# Substitutions in a minibinder against a Cyclobacterium cytochrome c

The target is a class I cytochrome c from Cyclobacterium.

Target sequence: MRAAIGSLLLILFTSCQSTDSNSQNGIDKINDLKTKQYAIQGQQLYLQHCSNCHQEDGTGLNRLIPPLSKADYMITDVGRSLYIIRNGLKGSIMVNDIEYNQPMPGNSNLTPLEIAQIGTYIYNVWGNEHGLITPEEVNKALAQEPKL

Starting binder: SKEEIRQQIKELAQQYKEIANELEEMLEEAEANGESTEEIKEKMQEIDAIFFQLFVELQEALAAQ

Predicted complex (target, then binder):
């Protein structure tokens, strides 16, 4: 009886370590109301426009499509990511020490508000904690071509 | 239609992921066993090149809608 209970508890400990997948749904952990509202709308837009390639969990596709979850390329430059959402990306980039060269088409029909909502989503889930991305920040990012 | 193209992209992504994951597992096993990896790496390059072009074509078709 004790050994069976101890084995069950150990299995639960290993299951708790897989709770890292819950951080990928981290909208419920967002405390600021405006940030949460943007993230909720951004999730819907992400599922419609982005997840077919980047996947629902943001892990990308092996060596072909870069991740957004825990991606050093995204984390190091928010404005660059916002620019890429609208305008797309061509050429080779390094993400977490892996080279990616798949072209990403732009999303010219997305408004600055919608880009801010997508940005707020991807920058505040999967273990990220950035805060609100505003339409003003998006407009600023779109006005200046970044170093890609 | 845009919805049909998005569905094709989703299906293509699922196919690529399954094949790529299988090849990566084969590569890891060969490395762990000290076996040759050259044929596996060549197949990985072939699959990546094929799917690269298919994604380009579908994304361009989506953008043209």
């Amino acid at each position: 009886m004790r050994a069976a209970i101890g084995s069950l508890l150990l299995i639960l400990f290993t299951s708790c370590q897989s709770t890292d997948s819950n951080s990928q749904n981290g909208i419920d952990k967002i405390n600021d109301l405006k940030t949460k509202q943007y993230a909720i709308q951004g999730q819907q837009l992400y599922l419609q426009h982005c997840s077919n390639c980047h996947q629902e969990d943001g892990t990308g596709l092996n060596r072909l499509i870069p991740p957004l979850s825990k991606a050093d390329y995204m984390i190091t430059d928010v404005g660059r990511s916002l620019y890429i959402i609208r305008n797309g990306l061509k050429g080779s980039i390094m993400v977490n020490d892996i080279e990616y060269n798949q072209p990403m088409p732009g999303n010219s029909n997305l408004t600055p508000l919608e880009i801010a909502q997508i940005g707020t989503y991807i920058y505040n889930v999967w273990g990220n904690e950035h805060g609100l991305i505003t339409p003003e920040e998006v407009n600023k990012a779109l006005a200046q071509e970044p170093k890609l | 239609s845009k919805e049909e193209i998005r569905q094709q992209i989703k299906e293509l992504a699922q196919q690529y992921k399954e094949i790529a994951n299988e090849l990566e597992e084969m590569l890891e096993e060969a490395e762990a066993n000290g076996e040759s990896t050259e044929e596996i790496k060549e197949k990985m390059q072939e699959i990546d090149a094929i799917f690269f072009q298919l994604f380009v074509e579908l994304q361009e078709a989506l953008a043209a809608q």

All structures and effects here come from comparing computed models, and none is measured.

## Trial 1: Y16R and F55L

Binder Y16, in helix 1, rests against target loop residues L61, N62 and L64, while F55, in helix 2, meets the same leucines. What do arginine and leucine do here?

Prediction: The pair is severely damaging, leaving no reliable placement for the binder. Removing both rings probably strips the leucines of hydrophobic cover. The starting design remains the current lead.

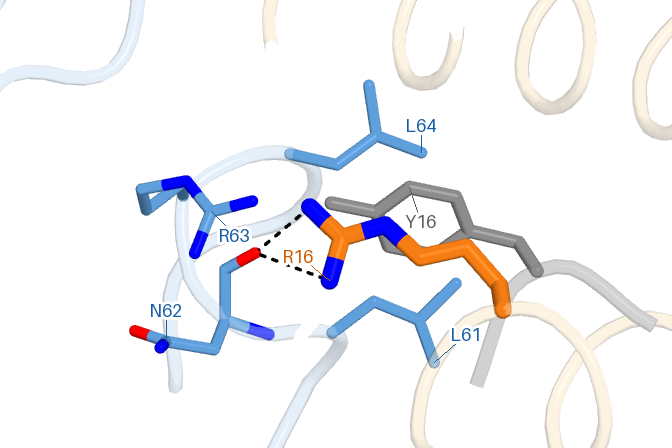
Y16R beside target L61, N62, R63 and L64, with the old side chain gray, the new one orange and target residues blue. Here and below, any dashes link polar atoms that lie close in one sampled model; the text counts only contacts that most of the models share.

## Trial 2: K17R and Q59I

Binder K17 touches target L61, and Q59, in helix 2, touches target P105. How do arginine and isoleucine compare?

Prediction: The effect is positive, and this becomes the current lead. R17 keeps L61 and hydrogen-bonds to target Q55, while I59 only grazes target C53. Arginine's long reach and extra hydrogen-bond donors may explain the gain, though neither substitution is tested alone.

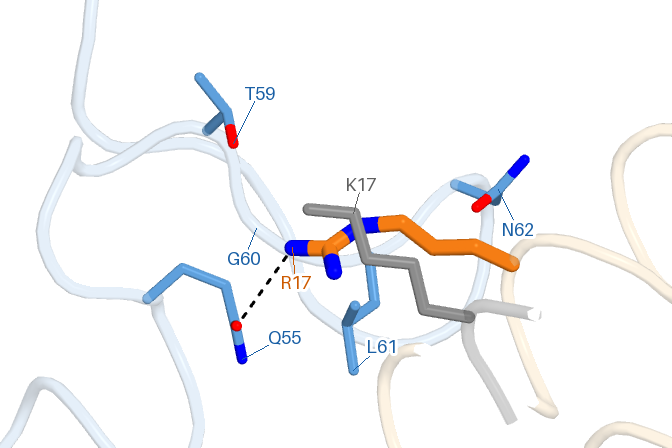
K17R near target Q55, L61 and N62.

## Trial 3: I9Q, D48S and F55I

Binder I9 lies against target N52, D48 forms a salt bridge with target R63 and touches L64, and F55 covers target L61 and L64. What follows from replacing them?

Prediction: The effect is negative. Q9 still meets N52, but S48 and I55 only brush the target. Losing the charge pair and loosening the packing are both plausible costs.

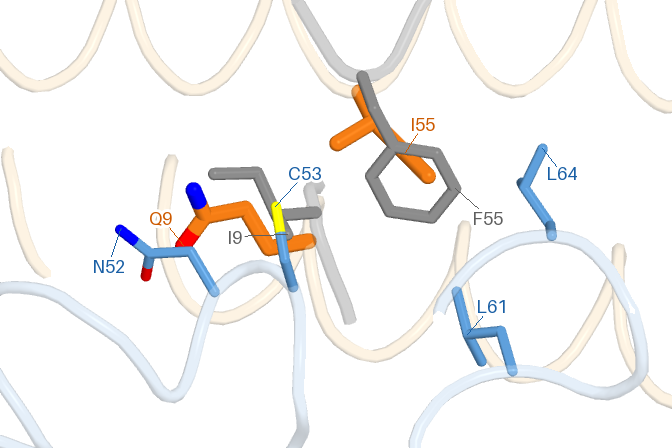
F55I and I9Q with target N52, C53, L61 and L64.

## Trial 4: D48H and F52V

Binder D48 pairs with target R63, and F52, one turn along helix 2, nestles among target L64, I65, Q102 and P103. How do histidine and valine fare?

Prediction: Together they are strongly damaging. H48 loses the salt bridge. V52 hydrogen-bonds to Q102 through its backbone but loses I65 and P103, probably being too short to span the patch.

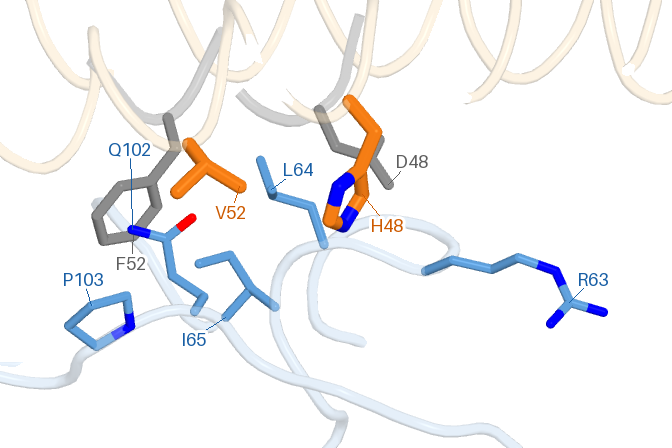
F52V and D48H with target R63, L64, I65, Q102 and P103.

## Trial 5: A13Q and F52M

Binder A13 touches target L61, and F52 spans target L64, I65, Q102 and P103. What happens with longer, flexible side chains?

Prediction: This is damaging. Q13 gains a hydrogen bond to the backbone of target N52, but M52 keeps only L64 and Q102. Methionine, although hydrophobic, may be a poor stand-in for a broad ring.

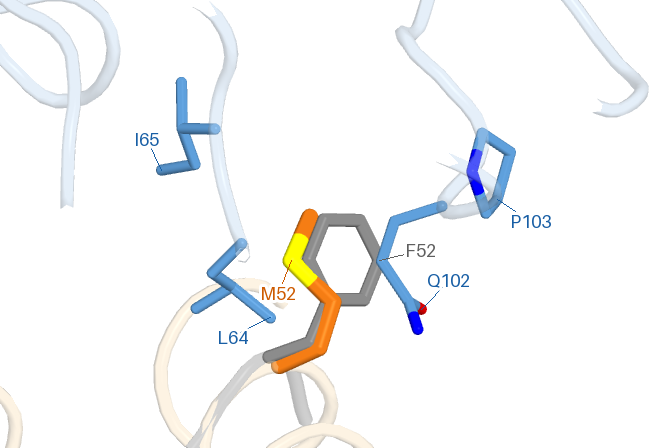
F52M among target L64, I65, Q102 and P103.

## Trial 6: K10R, A13F and Y16D

Binder K10 forms a salt bridge with target E56, while A13 and Y16 both meet target L61. What does this reworking of helix 1 do?

Prediction: The effect is strongly negative, and the binder's position becomes uncertain. Aspartate beside leucines is a likely liability, and F13 may add crowding.

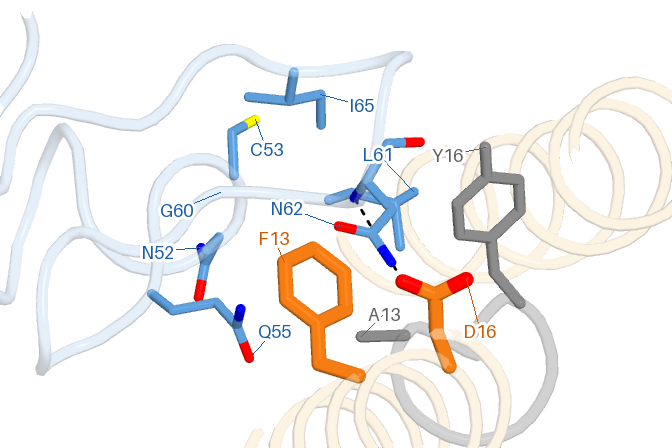
A13F and Y16D near target N52, Q55, L61 and N62.

## Trial 7: Y16E and D48H

Binder Y16 lies along target L61, N62 and L64, and D48 pairs with neighboring target R63. What if the acid at 48 goes and another appears at 16?

Prediction: The exchange is highly damaging, with no dependable binding arrangement. It plausibly sacrifices both hydrophobic cover and the salt bridge.

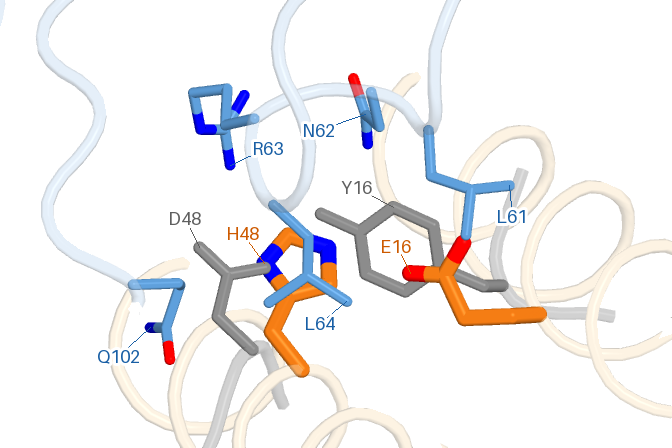
Y16E and D48H around target L61, N62, R63 and L64.

## Trial 8: A20Y and N21L

Binder A20 touches target N62, and N21 hydrogen-bonds to it. How does this polar residue take to more hydrophobic neighbors?

Prediction: The effect is negative. The binder shifts, with Y20 touching N62 and L21 making no lasting contact. Binder Y16 gains a hydrogen bond to N62, but E24 loses its own. Tyrosine's bulk may force the move, and leucine cannot replace asparagine's bond.

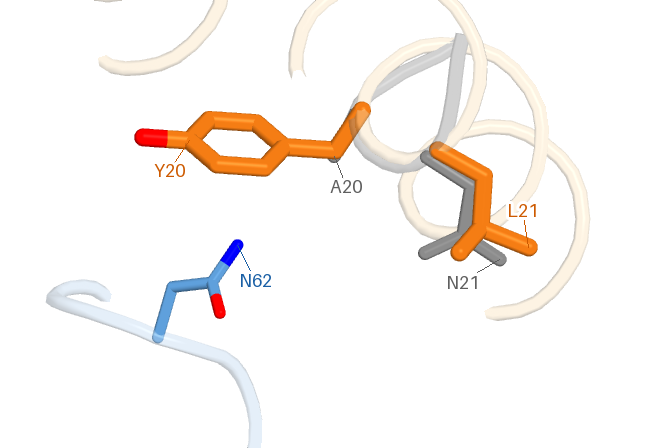
A20Y and N21L at target N62, with the old binder laid onto the new pose.

## Trial 9: R6H, A13I and Y16Q

Binder R6 skims target N52, A13 meets target L61, and Y16 covers target L61, N62 and L64. What do histidine, isoleucine and glutamine bring?

Prediction: The damage is large, and no trustworthy complex emerges. Glutamine is uncharged, so the missing ring may matter in itself, though the other substitutions could contribute.

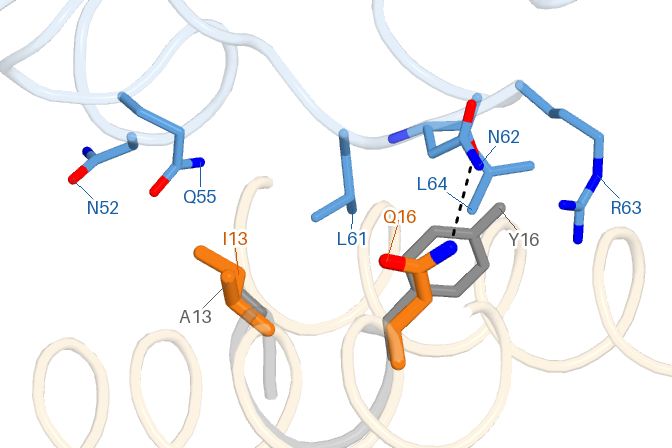
Y16Q and A13I near target N52, L61, N62 and L64.

## Trial 10: Y16F and R17S

Binder Y16 rests on the target's L61–L64 loop, and R17 touches target L61 and hydrogen-bonds to Q55. What comes of dropping a hydroxyl and shortening its neighbor?

Prediction: The pair is damaging. F16 retains tyrosine's contacts, whereas S17 only skims target N62. The lost reach to Q55 and L61 is the likelier cause.

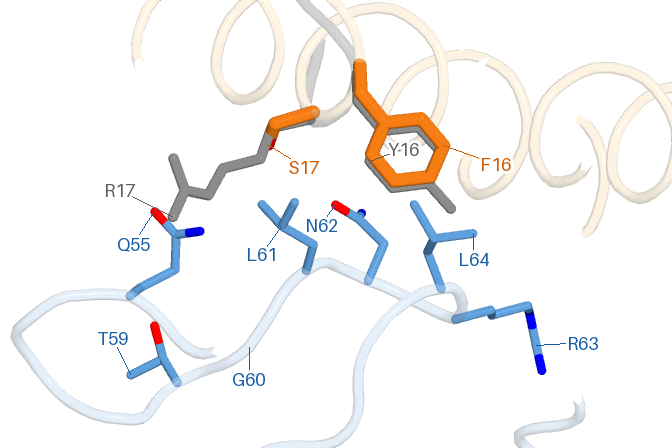
Y16F and R17S with target Q55, L61, N62 and L64.

## Trial 11: R6K, A13L and N21Q

Binder R6 grazes target N52, A13 touches target L61, and N21 hydrogen-bonds to target N62. What follows from keeping each position's general chemistry?

Prediction: The effect is sharply negative. L13 meets target C53 and L61, but the binder moves, and neither K6 nor Q21 holds a contact. Leucine's branched bulk may push helix 1 out of place.

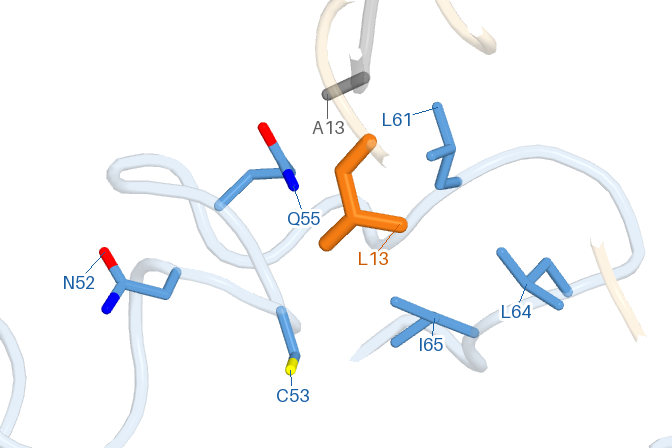
A13L near target N52, C53, Q55 and L61.

## Trial 12: Y16K and A20T

Binder Y16 and A20 both touch target N62, with Y16 also covering target L61 and L64. How do lysine and threonine fare?

Prediction: They are severely damaging, and the binder finds no convincing position. Lysine probably covers the leucines poorly, and threonine may crowd N62.

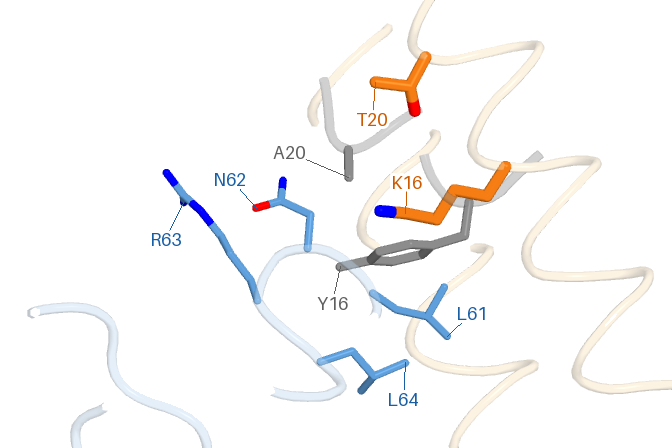
Y16K and A20T beside target L61, N62, R63 and L64.

## Trial 13: A13P, R17F and D48Y

Binder A13 touches target L61, R17 bonds to target Q55, and D48 pairs with target R63. What happens when all become cyclic residues?

Prediction: The result is strongly negative, with the binding geometry unresolved. Proline tends to break helices, phenylalanine cannot supply arginine's hydrogen bond, and tyrosine lacks aspartate's charge. Any of these could contribute.

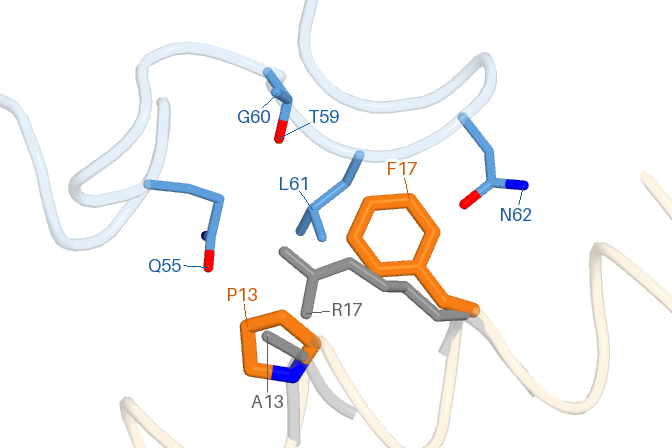
R17F and A13P near target Q55, L61 and N62, with the variant laid onto the earlier pose.

## Trial 14: I9L, F52D and L62F

Binder I9 touches target N52, binder L62 grazes it, and binder F52 sits among target L64, I65, Q102 and P103. What is the combined effect?

Prediction: It is strongly negative. L9 and F62 behave much like their predecessors, but D52 hardly reaches L64 and Q102. A short acid in this largely hydrophobic patch is the likeliest cause.

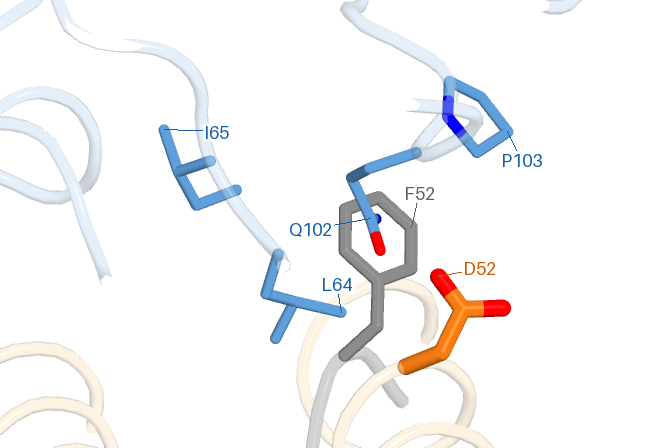
F52D among target L64, I65, Q102 and P103.

## Trial 15: A13K, F55L and V56M

Binder A13 touches target L61, F55 meets target L61 and L64, and V56 has no consistent partner. What do lysine, leucine and methionine do?

Prediction: They are advantageous, and this becomes the current lead. K13 keeps L61 and hydrogen-bonds to target Q55 and the N52 backbone, apparently suited by its nonpolar stem and charged tip. M56 reaches target P105, while L55 only brushes target N52 and C53. The new contacts may outweigh the lost ring, but credit cannot be divided. F55L's presence here also points toward Y16R as the main problem in trial 1.

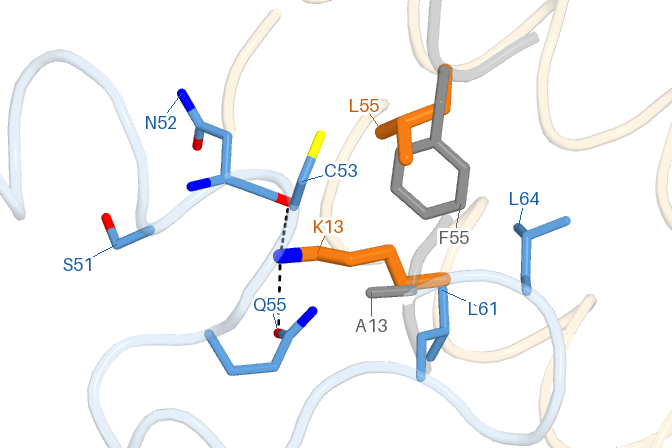
A13K and F55L with target N52, C53, Q55, L61 and L64.

## Trial 16: Y16Q, R17S and I59L

In the current lead, Y16 covers target L61, N62 and L64, R17 bonds to target Q55, and I59 touches target N52. What do these replacements change?

Prediction: The effect is strongly negative. L59 keeps N52, and Q16 still touches both leucines. Q16 and S17 hydrogen-bond to N62, but binder A20, N21 and E24 lose their contacts with it. The new bonds seem to displace a better arrangement.

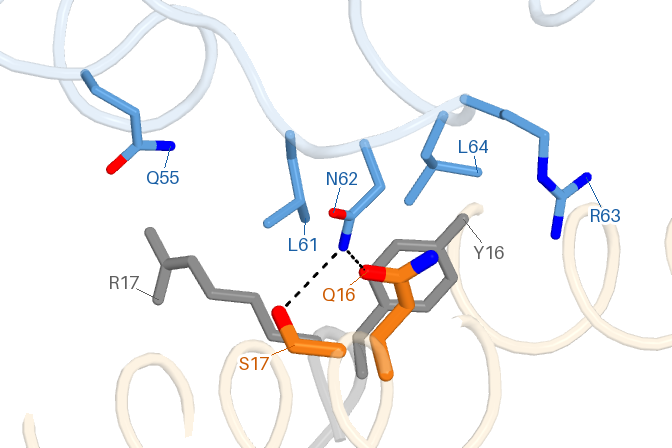
Y16Q and R17S with target Q55, L61, N62 and L64.

## Trial 17: R17T, E24Y and I59Q

Binder R17 bonds to target Q55, and I59 meets target N52. E24 hydrogen-bonds to target N62 and, in the current lead, forms a salt bridge with target R63. How do uncharged polar replacements fare?

Prediction: They are heavily damaging. T17 bonds to N62 and Q59 to N52, while Y24 merely leans on R63. These contacts probably cannot repay the loss of arginine's reach and glutamate's charge.

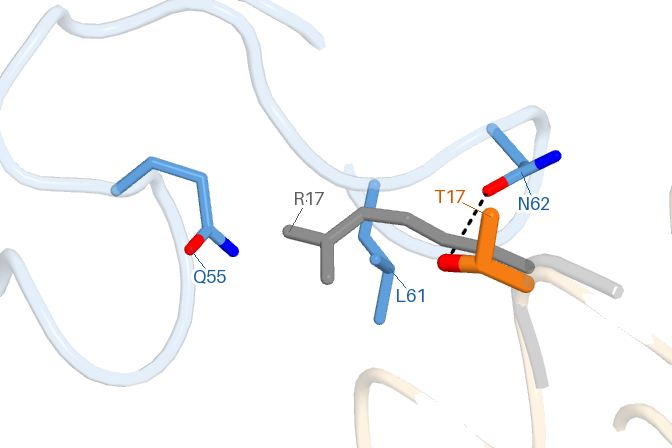
R17T near target Q55, L61 and N62.

## Trial 18: Y16V and I59S

Binder Y16 covers target L61, N62 and L64, and I59 rests against target N52. What happens when both shrink?

Prediction: The effect is markedly negative. V16 keeps the leucines but loses N62, as does binder E24, and S59 scarcely reaches N52. Hydrophobicity without size may be insufficient at 16.

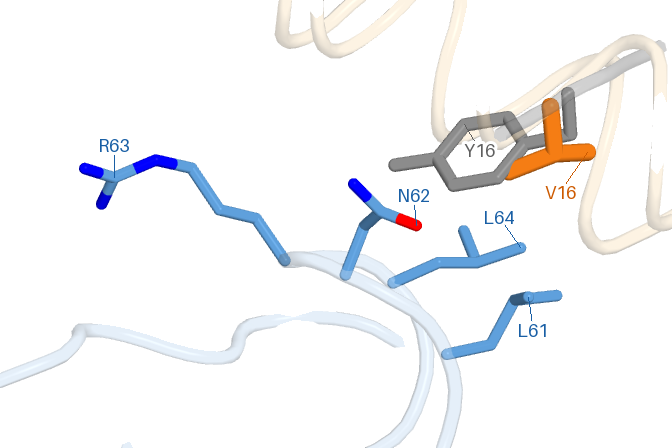
Y16V beside target L61, N62, R63 and L64.

## Trial 19: E24D, D48V and M56W

Binder E24 engages target N62 and R63, D48 now touches only target L64, and M56 meets target P105. What do aspartate, valine and tryptophan offer?

Prediction: The combination is strongly damaging. D24 and W56 keep their partners, and V48 adds target R63 and Q102. Binder A20 and N21 lose N62, although Y16 gains a bond to its backbone. These contacts do not clearly explain so large a setback.

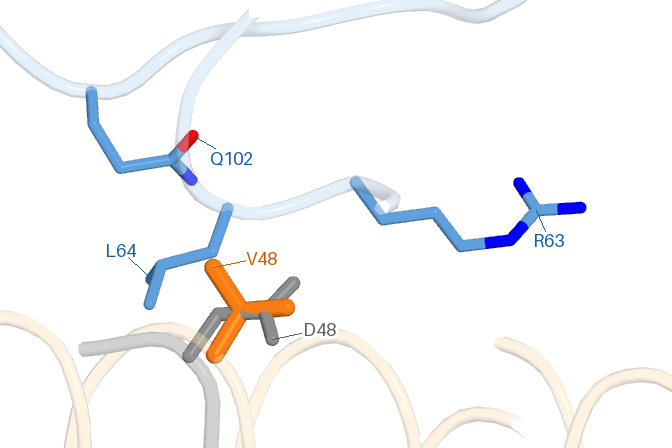
D48V with target R63, L64 and Q102.

## What the target wants from a binder

The best design comes from trial 15. It carries A13K, K17R, F55L, V56M and Q59I, and its predicted interface is far better than the starting one.

Final binder: SKEEIRQQIKELKQQYREIANELEEMLEEAEANGESTEEIKEKMQEIDAIFFQLLMELIEALAAQ

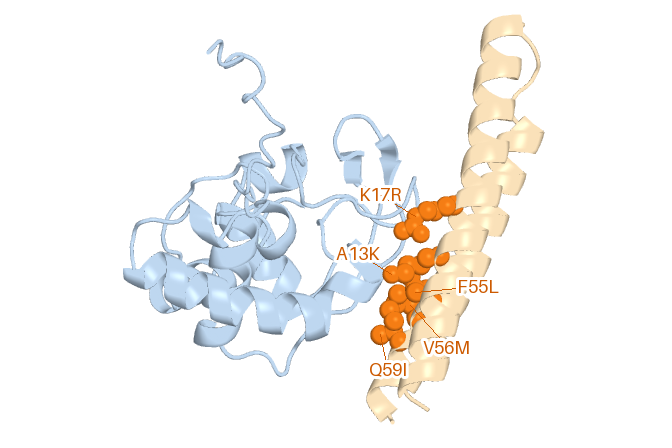
The final complex, with the target pale blue, the binder pale orange and side chains that differ from the start as orange spheres.

Every trial combines substitutions, so preferences at single positions are inferences. The predictions favor aromatic rings at binder 16, against target L61, N62 and L64, and at binder 52, against target L64, I65, Q102 and P103. They favor long basic side chains at 13 and 17, which lie along target L61 and bond to Q55.

Around target N62 and R63, the favored set is a small A20, a hydrogen-bonding N21 and an acidic E24, with D48 retained beside target L64. Hydrophobic M56 and I59 extend the interface to target P105 and N52.

The predictions argue against small or charged residues at 16 and 52, short side chains at 17, bulky hydrophobic residues or proline at 13, and changes that disturb the hydrogen bonds from N21 and E24 to target N62.